# Refining a nanobody against an RsbRD N-terminal domain protein

The target, an RsbRD N-terminal domain-containing protein from an Acidobacteriota bacterium: MTEEIRRLLRNGQETIVRTWTEKVTADRRIHTDESLSYLQLVDHIPQIVEELHEALGESRAEAQMIMQGREHGRQRWRQGYELKEVVRELTLLRVTLVEFIEHYRGALTPRPPEELARSFHRINVFMDDEIYRTVEAYLDASGNPQSN

The starting binder, a 125-residue nanobody: QVQLVESGGGSVQAGGSLRLSCAASGRLASLGVVAWFRQAPGKERENVAVIDLILERTYYAESVKGRFTISRDNAKNTVYLQMNSLKPEDTAVYYCAADRFGSRLYSLSSGYAYWGQGTQVTVSS

Predicted starting complex, target first:
């Protein structure tokens, strides 16, 4: 199950990022994207998807897994995003990932339902950590006290 | 918006070979599925071959299995249909079709959002 999902993510990385940009540009809660080029808009999102692919493997270097989210948070501050826009776009990334995997569920090897549920749980925990670290780095860049 | 352009059609004697190309205007890696369909005069359009780029799987109509091979070249943003051992009943207009995601309806035209204009293949006896 996990290896099949990792293969979907590897093969579908560009599809996922493209779908995400469409959701972001259509979302009424995000406006700062309107002044960005495609490369500026995607920023570190492709790398975050790659981190998820690696995190679902058997090597789990959590500290390294959050490095791209930190840089993304700093960059969104520099780009003039509001914090709520940063959270919203990452929530849309979670939605995009879940919908992508769900679309291909019927093609996966049949397994007990709890195996897929565990994979979604791992993806959600990853995204929670990524959002947390992105917000932390955004706030640090803005000068808000977050750490000592 | 993806534009698809077919090429490589033409006339060939029975038993011959042709290779069709389907060039995509955007990055092929952003598409989930590419298929070839064909339509002979007076007949319904039918699926010939499918490549699912996410699942890395291929599917073939029974009438062409073992004779046709679908493949991809990401660097050229192109999908190919290698057609060997051609028969007169393979005579048709061949269409390239694609979608961003794989469909449960691989064999149905409604599963594909993007279509080329077609290329004629004629196999003489």
């Amino acid at each position: 199950m996990t290896e099949e999902i990792r293969r979907l993510l590897r093969n579908g990385q560009e599809t996922i990022v493209r779908t995400w940009t469409e959701k972001v540009t259509a979302d009424r809660r995000i406006h700062t994207d309107e002044s960005l080029s495609y490369l500026q808009l995607v920023d570190h999102i492709p790398q975050i998807v790659e981190e998820l692919h690696e995190a679902l493997g058997e090597s789990r270097a959590e500290a390294q897994m959050i490095m791209q989210g930190r840089e993304h948070g700093r960059q969104r501050w520099r780009q003039g995003y509001e914090l709520k826009e940063v959270v919203r776009e990452l929530t849309l990334l979670r939605v995009t990932l879940v919908e992508f995997i769900e679309h291909y569920r019927g093609a996966l090897t049949p397994r007990p339902p709890e195996e897929l549920a565990r994979s979604f749980h791992r993806i959600n925990v990853f995204m929670d950590d990524e959002i947390y670290r992105t917000v932390e780095a955004y706030l640090d860049a803005s000068g808000n006290p977050q750490s000592n | 918006q993806v534009q698809l352009v077919e090429s490589g059609g033409g006339s060939v004697q029975a038993g011959g070979s042709l290779r069709l190309s389907c060039a995509a205007s955007g990055r092929l890696a952003s598409l989930g599925v590419v298929a070839w369909f064909r339509q002979a005069p007076g007949k319904e359009r039918e699926n010939v071959a499918v490549i699912d780029l996410i699942l890395e799987r291929t599917y073939y109509a029974e009438s062409v299995k073992g004779r046709f091979t679908i493949s991809r070249d990401n660097a050229k943003n192109t999908v190919y249909l290698q057609m060997n051992s051609l028969k007169p009943e393979d005579t048709a207009v061949y269409y390239c079709a694609a979608d961003r995601f794989g469909s449960r309806l691989y064999s149905l035209s409604s599963g594909y959002a993007y279509w080329g204009q077609g290329t004629q293949v004629t196999v003489s006896s």

The site is helical. On one side the target offers polar and charged residues, including N11, E14, T15, R18 and E22. Beside them lies a largely aromatic and nonpolar patch formed by its L8, F100, H103, Y104 and A107. All three binding loops of the nanobody, CDR1 to CDR3, reach the site.

Numbering is sequential along each chain rather than by an antibody scheme. Every replacement is in the binder, and each mutant is built on and compared with the working design, the best so far. All structures and effects come from computation, not experiment.

## CDR3 and its neighboring loops

The first mutant combines R100→Q and G102→H in CDR3. Binder R100 rests on target T15 and forms a salt bridge with E22, though it lies near the like-charged R18. The backbone of binder G102 hydrogen-bonds to target H103 and Y104. Carrying both replacements, the binder is predicted to be greatly impaired in binding.

No reliable bound structure emerges. Losing the salt bridge could be responsible, as could adding a ring where glycine allows a close approach.

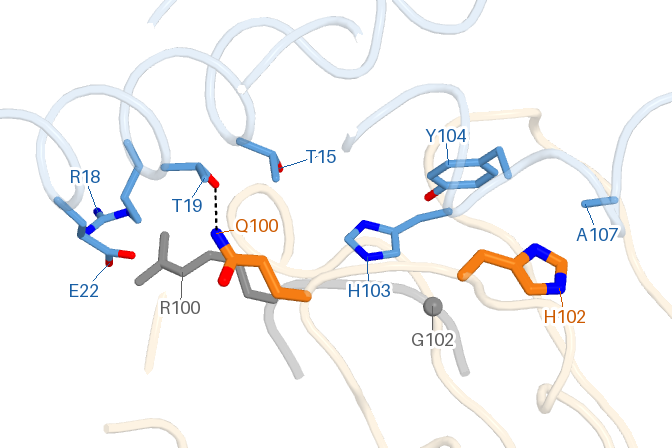
R100→Q and G102→H near target R18, E22, H103 and Y104, with old side chains gray, new ones orange and target residues blue. Only one of the repeated predictions is pictured each time, with dashes for its possible hydrogen bonds; the text counts only contacts that most of the models share.

Next, R100→Y accompanies I54→Y in CDR2. Binder I54 nestles against target L8, F100 and Y104, with a backbone hydrogen bond to N11. If these replacements are made, binding is likely to be far poorer.

The binder cannot be placed with confidence. Tyrosine may be too large for the isoleucine's niche, and the charge partner of target E22 is again missing.

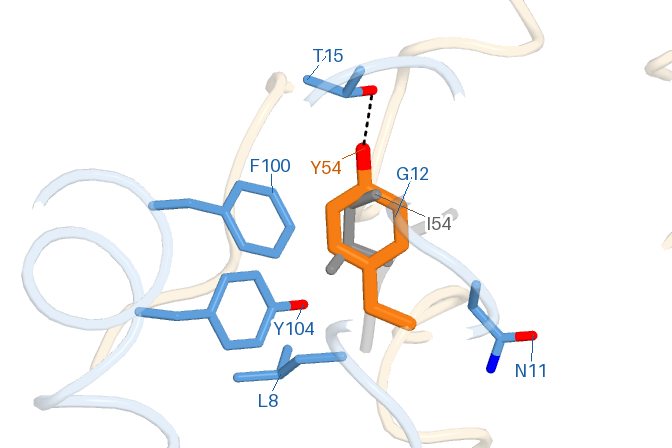
I54→Y among target L8, N11, F100 and Y104.

Another mutant pairs R100→F with S30→A in CDR1, where the serine's backbone hydrogen-bonds to target T15. There is reason to expect that this pair makes binding weaker.

Its contacts are uncertain. Alanine retains the backbone groups, so the loss of arginine seems the likelier cause, though the two are not separated.

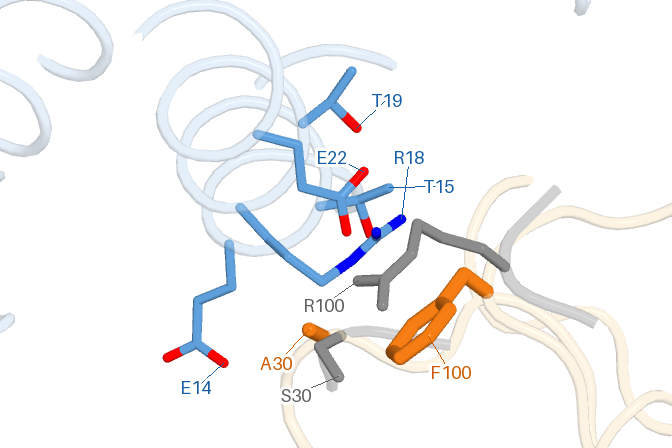
R100→F and S30→A beside target E14, T15, R18 and E22.

Still on the starting sequence, S30→Q is combined with F101→M. Binder F101, in CDR3, lies across target T15, T19, F100 and H103. With these replacements, the binder is improved in predicted binding, and it becomes the working design.

Binder Q30 leans on target E14 and R18, while M101 meets target T15, H103 and Y104. Binder R57 also gains packing against target A107. Glutamine plausibly suits the charged surface, and flexible methionine may fit among the rings more easily than phenylalanine. Either could account for the gain.

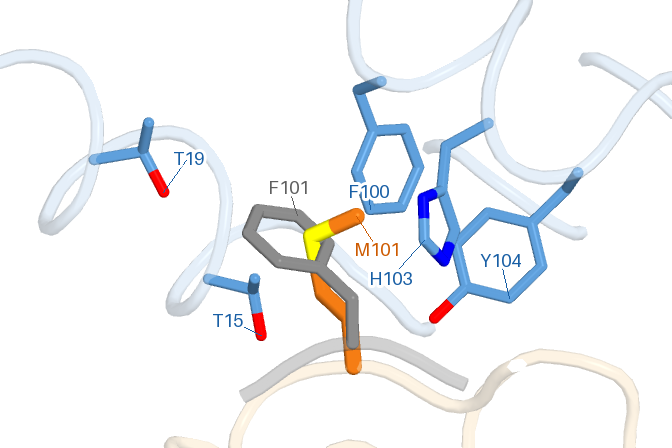
F101→M against target T15, T19, F100, H103 and Y104.

## Around target N11 and the aromatic patch

L55→D and E56→K alter adjacent CDR2 residues. Binder L55 covers target Y104 and A107, and E56 touches and hydrogen-bonds to target N11. If both are made, binding is likely to be much poorer.

The model settles on no dependable arrangement. Aspartate would put a charge against a nonpolar surface, and lysine might be repelled by nearby target R7 and R10.

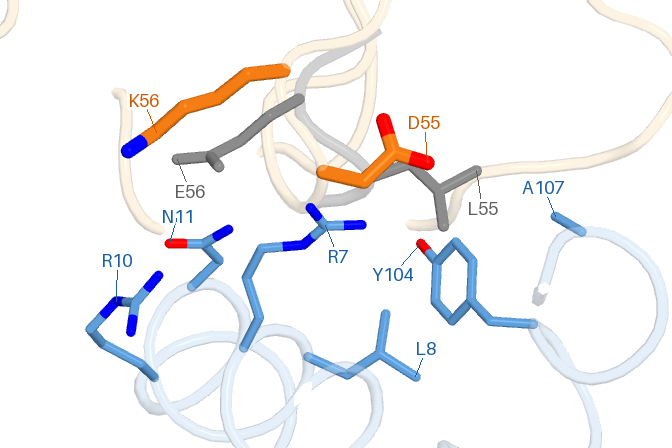
L55→D and E56→K laid onto the earlier design's pose, near target R7, R10, N11, Y104 and A107.

The following mutant makes L53→Q in CDR2 and G111→A in CDR3. Binder L53 only grazes target N11, and G111 has no lasting contact. There is reason to expect stronger binding, and both replacements enter the working design.

Binder Q53 makes a backbone hydrogen bond to target N11, while A111 stays out of contact. Binder Q30 gains a backbone hydrogen bond to target T15 and a hydrogen bond to target Y38. In exchange, binder R27 stops packing against target E14, and R57 lets go of target A107. A small resettling of the loops may explain the gain.

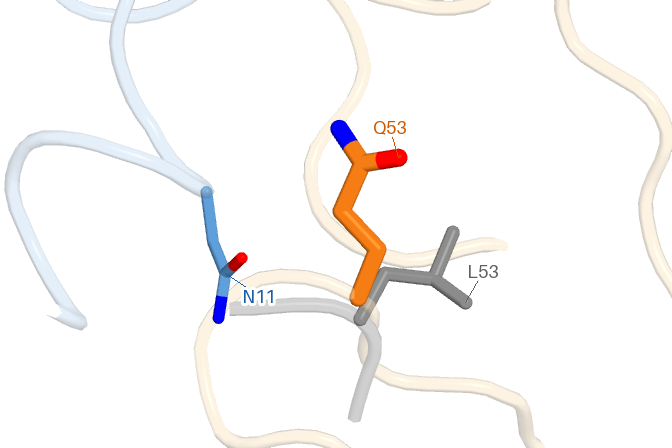
L53→Q next to target N11.

L55→R and G102→Q change two binder residues that meet target Y104, the leucine by packing and the glycine through its backbone. Carrying them, the binder is predicted to fall far behind the working design.

No trustworthy complex results. Arginine probably matches the nonpolar patch poorly, and glutamine may crowd the backbone away from its partners.

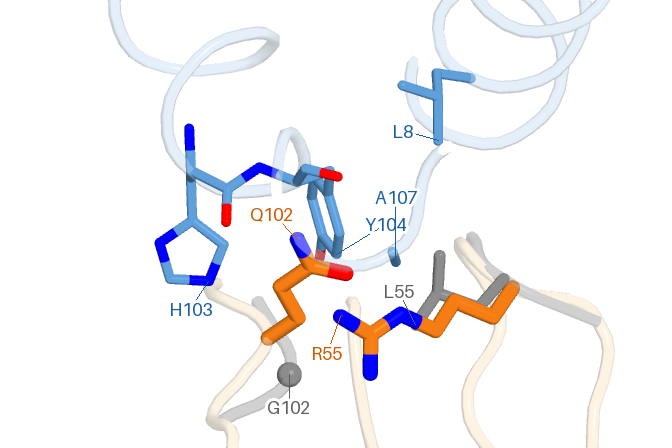
G102→Q and L55→R laid onto the earlier design's pose, with target L8, H103, Y104 and A107.

E56→D is then tried with G102→F. In the working design, binder E56 touches target R7 and N11, forming a salt bridge with the first and a hydrogen bond with the second. If this pair is introduced, binding is likely to be far poorer.

The binding geometry is unresolved. The shorter aspartate may not reach its partners, and phenylalanine needs room that the glycine site probably lacks.

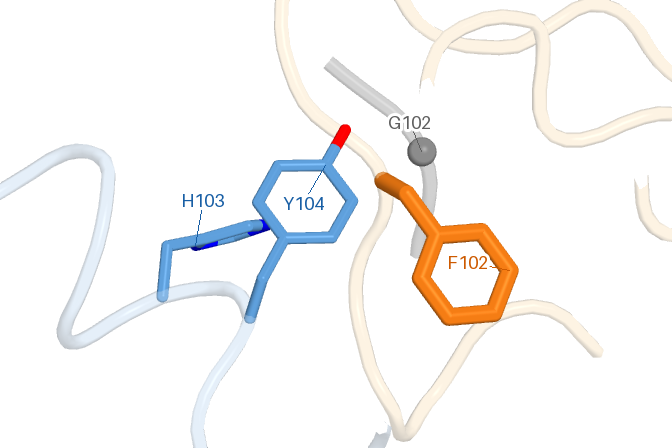
G102→F beside target H103 and Y104.

## The rim of the interface

R104→V and Y114→H both lie in CDR3. Binder R104 just brushes target G106, and binder Y114 makes no consistent contact. There is reason to expect that these replacements make binding much weaker.

No convincing placement is found, and the old contacts do not explain the loss. An effect on loop shape is one possibility.

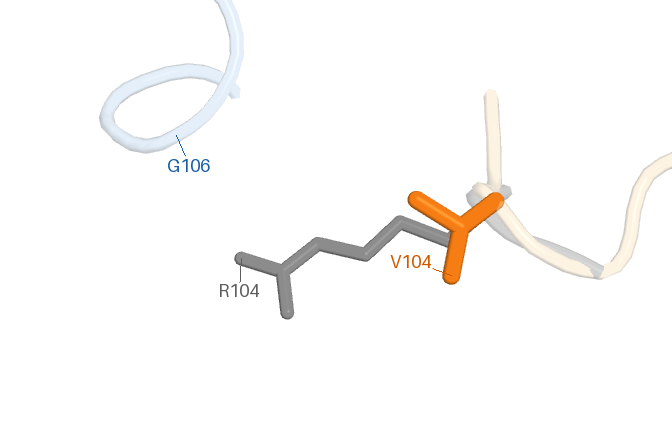
R104→V laid onto the earlier design's pose, near target G106.

## The center of the site

E56→Q removes the charge facing target R7, and M101→D, made with it, changes a residue that now sits against target F100, H103 and Y104. Carrying the two, the binder is severely impaired in modelled binding.

Its position on the target is uncertain. Burying aspartate among rings is probably costly because the charge must shed water, and glutamine cannot keep the salt bridge.

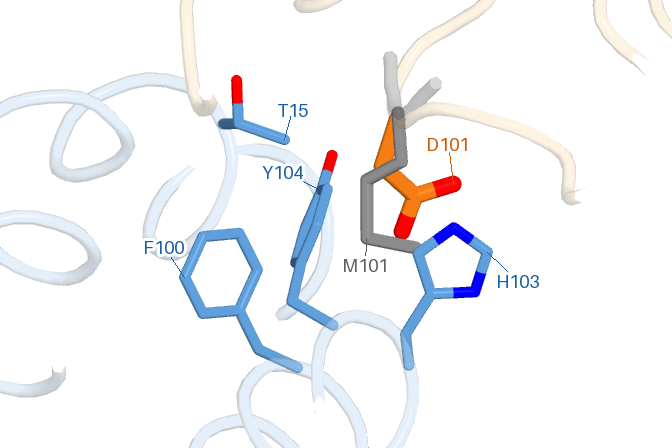
M101→D with target T15, F100, H103 and Y104.

I54→M comes with R100→S. At this stage binder I54 fits against target G12, T15, F100 and Y104, and binder R100 still pairs with target E22. If both are replaced, binding is likely to be far poorer.

Binder M54 is modelled against target R118 and H121, outside the original site. Binder S100 has no stable partner, and E56 loses its salt bridge to target R7 and its packing on N11. This suggests that the original fit no longer holds.

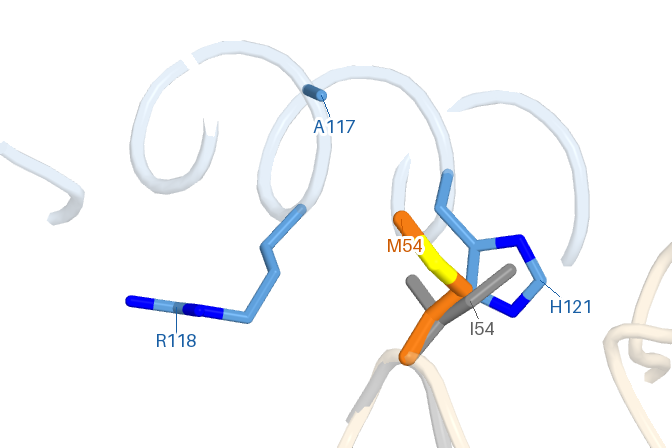
I54→M near target A117, R118 and H121, with the old binder laid onto the new pose.

L55→A shortens the side chain covering target Y104 and A107, while R100→P changes the partner of target T15 and E22. There is reason to expect much weaker binding from this mutant.

No clear binding mode appears. Alanine presumably covers too little of the patch, while proline removes the charge and may distort CDR3.

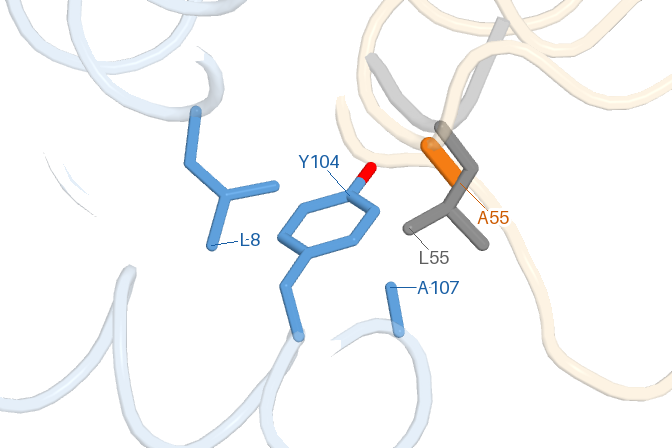
L55→A facing target L8, Y104 and A107.

Q53→E and L55→S alter, respectively, a backbone partner of target N11 and the same leucine. With both in place, the binder is predicted to be greatly impaired relative to the working design.

The new contacts cannot be assigned reliably. Serine is likely too small and polar to stand in for leucine, and the glutamate's share in the loss is unknown.

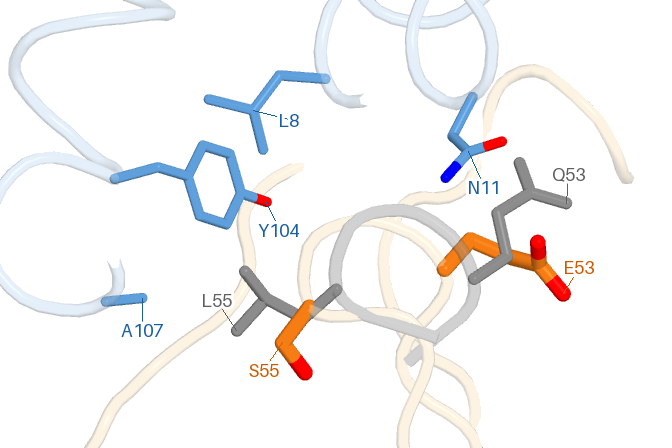
L55→S and Q53→E laid onto the earlier design's pose, with target L8, N11, Y104 and A107.

## On either side of target T15

Q30→T in CDR1 is paired with L105→R in CDR3. Binder Q30 touches target E14 and R18 and hydrogen-bonds to T15 and Y38, whereas binder L105 has no persistent contact. If these replacements are made, binding is likely to be better, and the working design takes on both.

Binder T30 keeps the packing and the backbone bond to target T15 but drops the bond to Y38. Binder R105 finds no steady partner. The contacts do not explain the gain, although branched threonine might steady its loop.

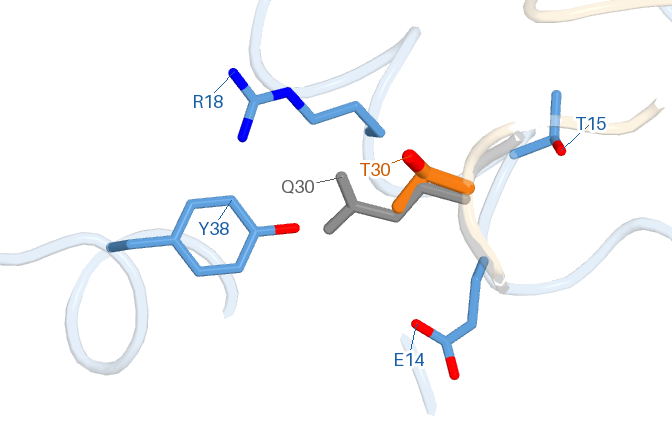
Q30→T with target E14, T15, R18 and Y38.

I54→H and M101→T put polar side chains at two binder positions that both rest on target F100 and Y104. There is reason to expect that they make binding far weaker.

Both new residues keep the old contacts. Binder H54 adds hydrogen bonds to target T15 and Y104, and T101 adds one to target H103. Binder D52 also engages target Y104, while L55 shifts from target A107 to L8. The extra hydrogen bonds probably fail to repay the cost of burying polar groups.

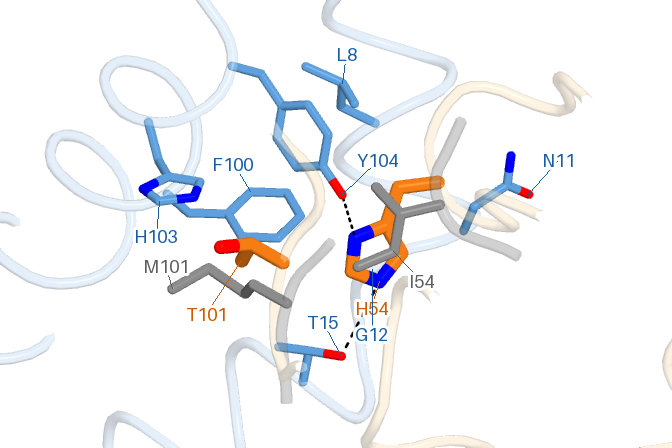
I54→H and M101→T among target N11, T15, F100, H103 and Y104.

## What the target wants from a binder

The best design overall carries S30→T, L53→Q, F101→M, L105→R and G111→A, and is predicted to bind far better than the start, with a confidently modelled interface.

Its sequence: QVQLVESGGGSVQAGGSLRLSCAASGRLATLGVVAWFRQAPGKERENVAVIDQILERTYYAESVKGRFTISRDNAKNTVYLQMNSLKPEDTAVYYCAADRMGSRRYSLSSAYAYWGQGTQVTVSS

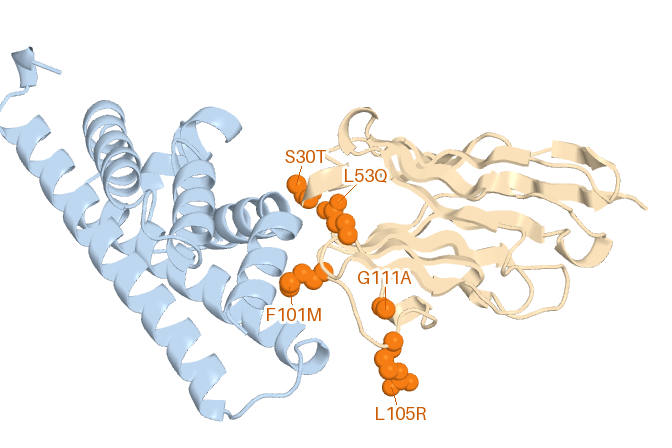
The whole final complex, with the target pale blue, the binder pale orange and side chains that differ from the start as orange spheres.

Because replacements always come in pairs, preferences at single positions are inferences. At the center, the predictions favor nonpolar, nonaromatic side chains: binder I54, L55 and M101 against the patch around target F100 and Y104. Beside them they favor glycine at binder position 102, whose backbone bonds to target H103 and Y104.

Around this core they favor matched charges, with binder R27, E56 and R100 facing target E14, R7 and E22, respectively. Neutral polar residues suit binder positions 30 and 53, which make backbone hydrogen bonds to target T15 and N11.

The predictions argue against polar or charged residues in the core, shortening binder L55, adding a side chain at G102 or giving up R100. They also counsel care with peripheral binder residues such as R104 and Y114, and against trading nonpolar packing for extra hydrogen bonds.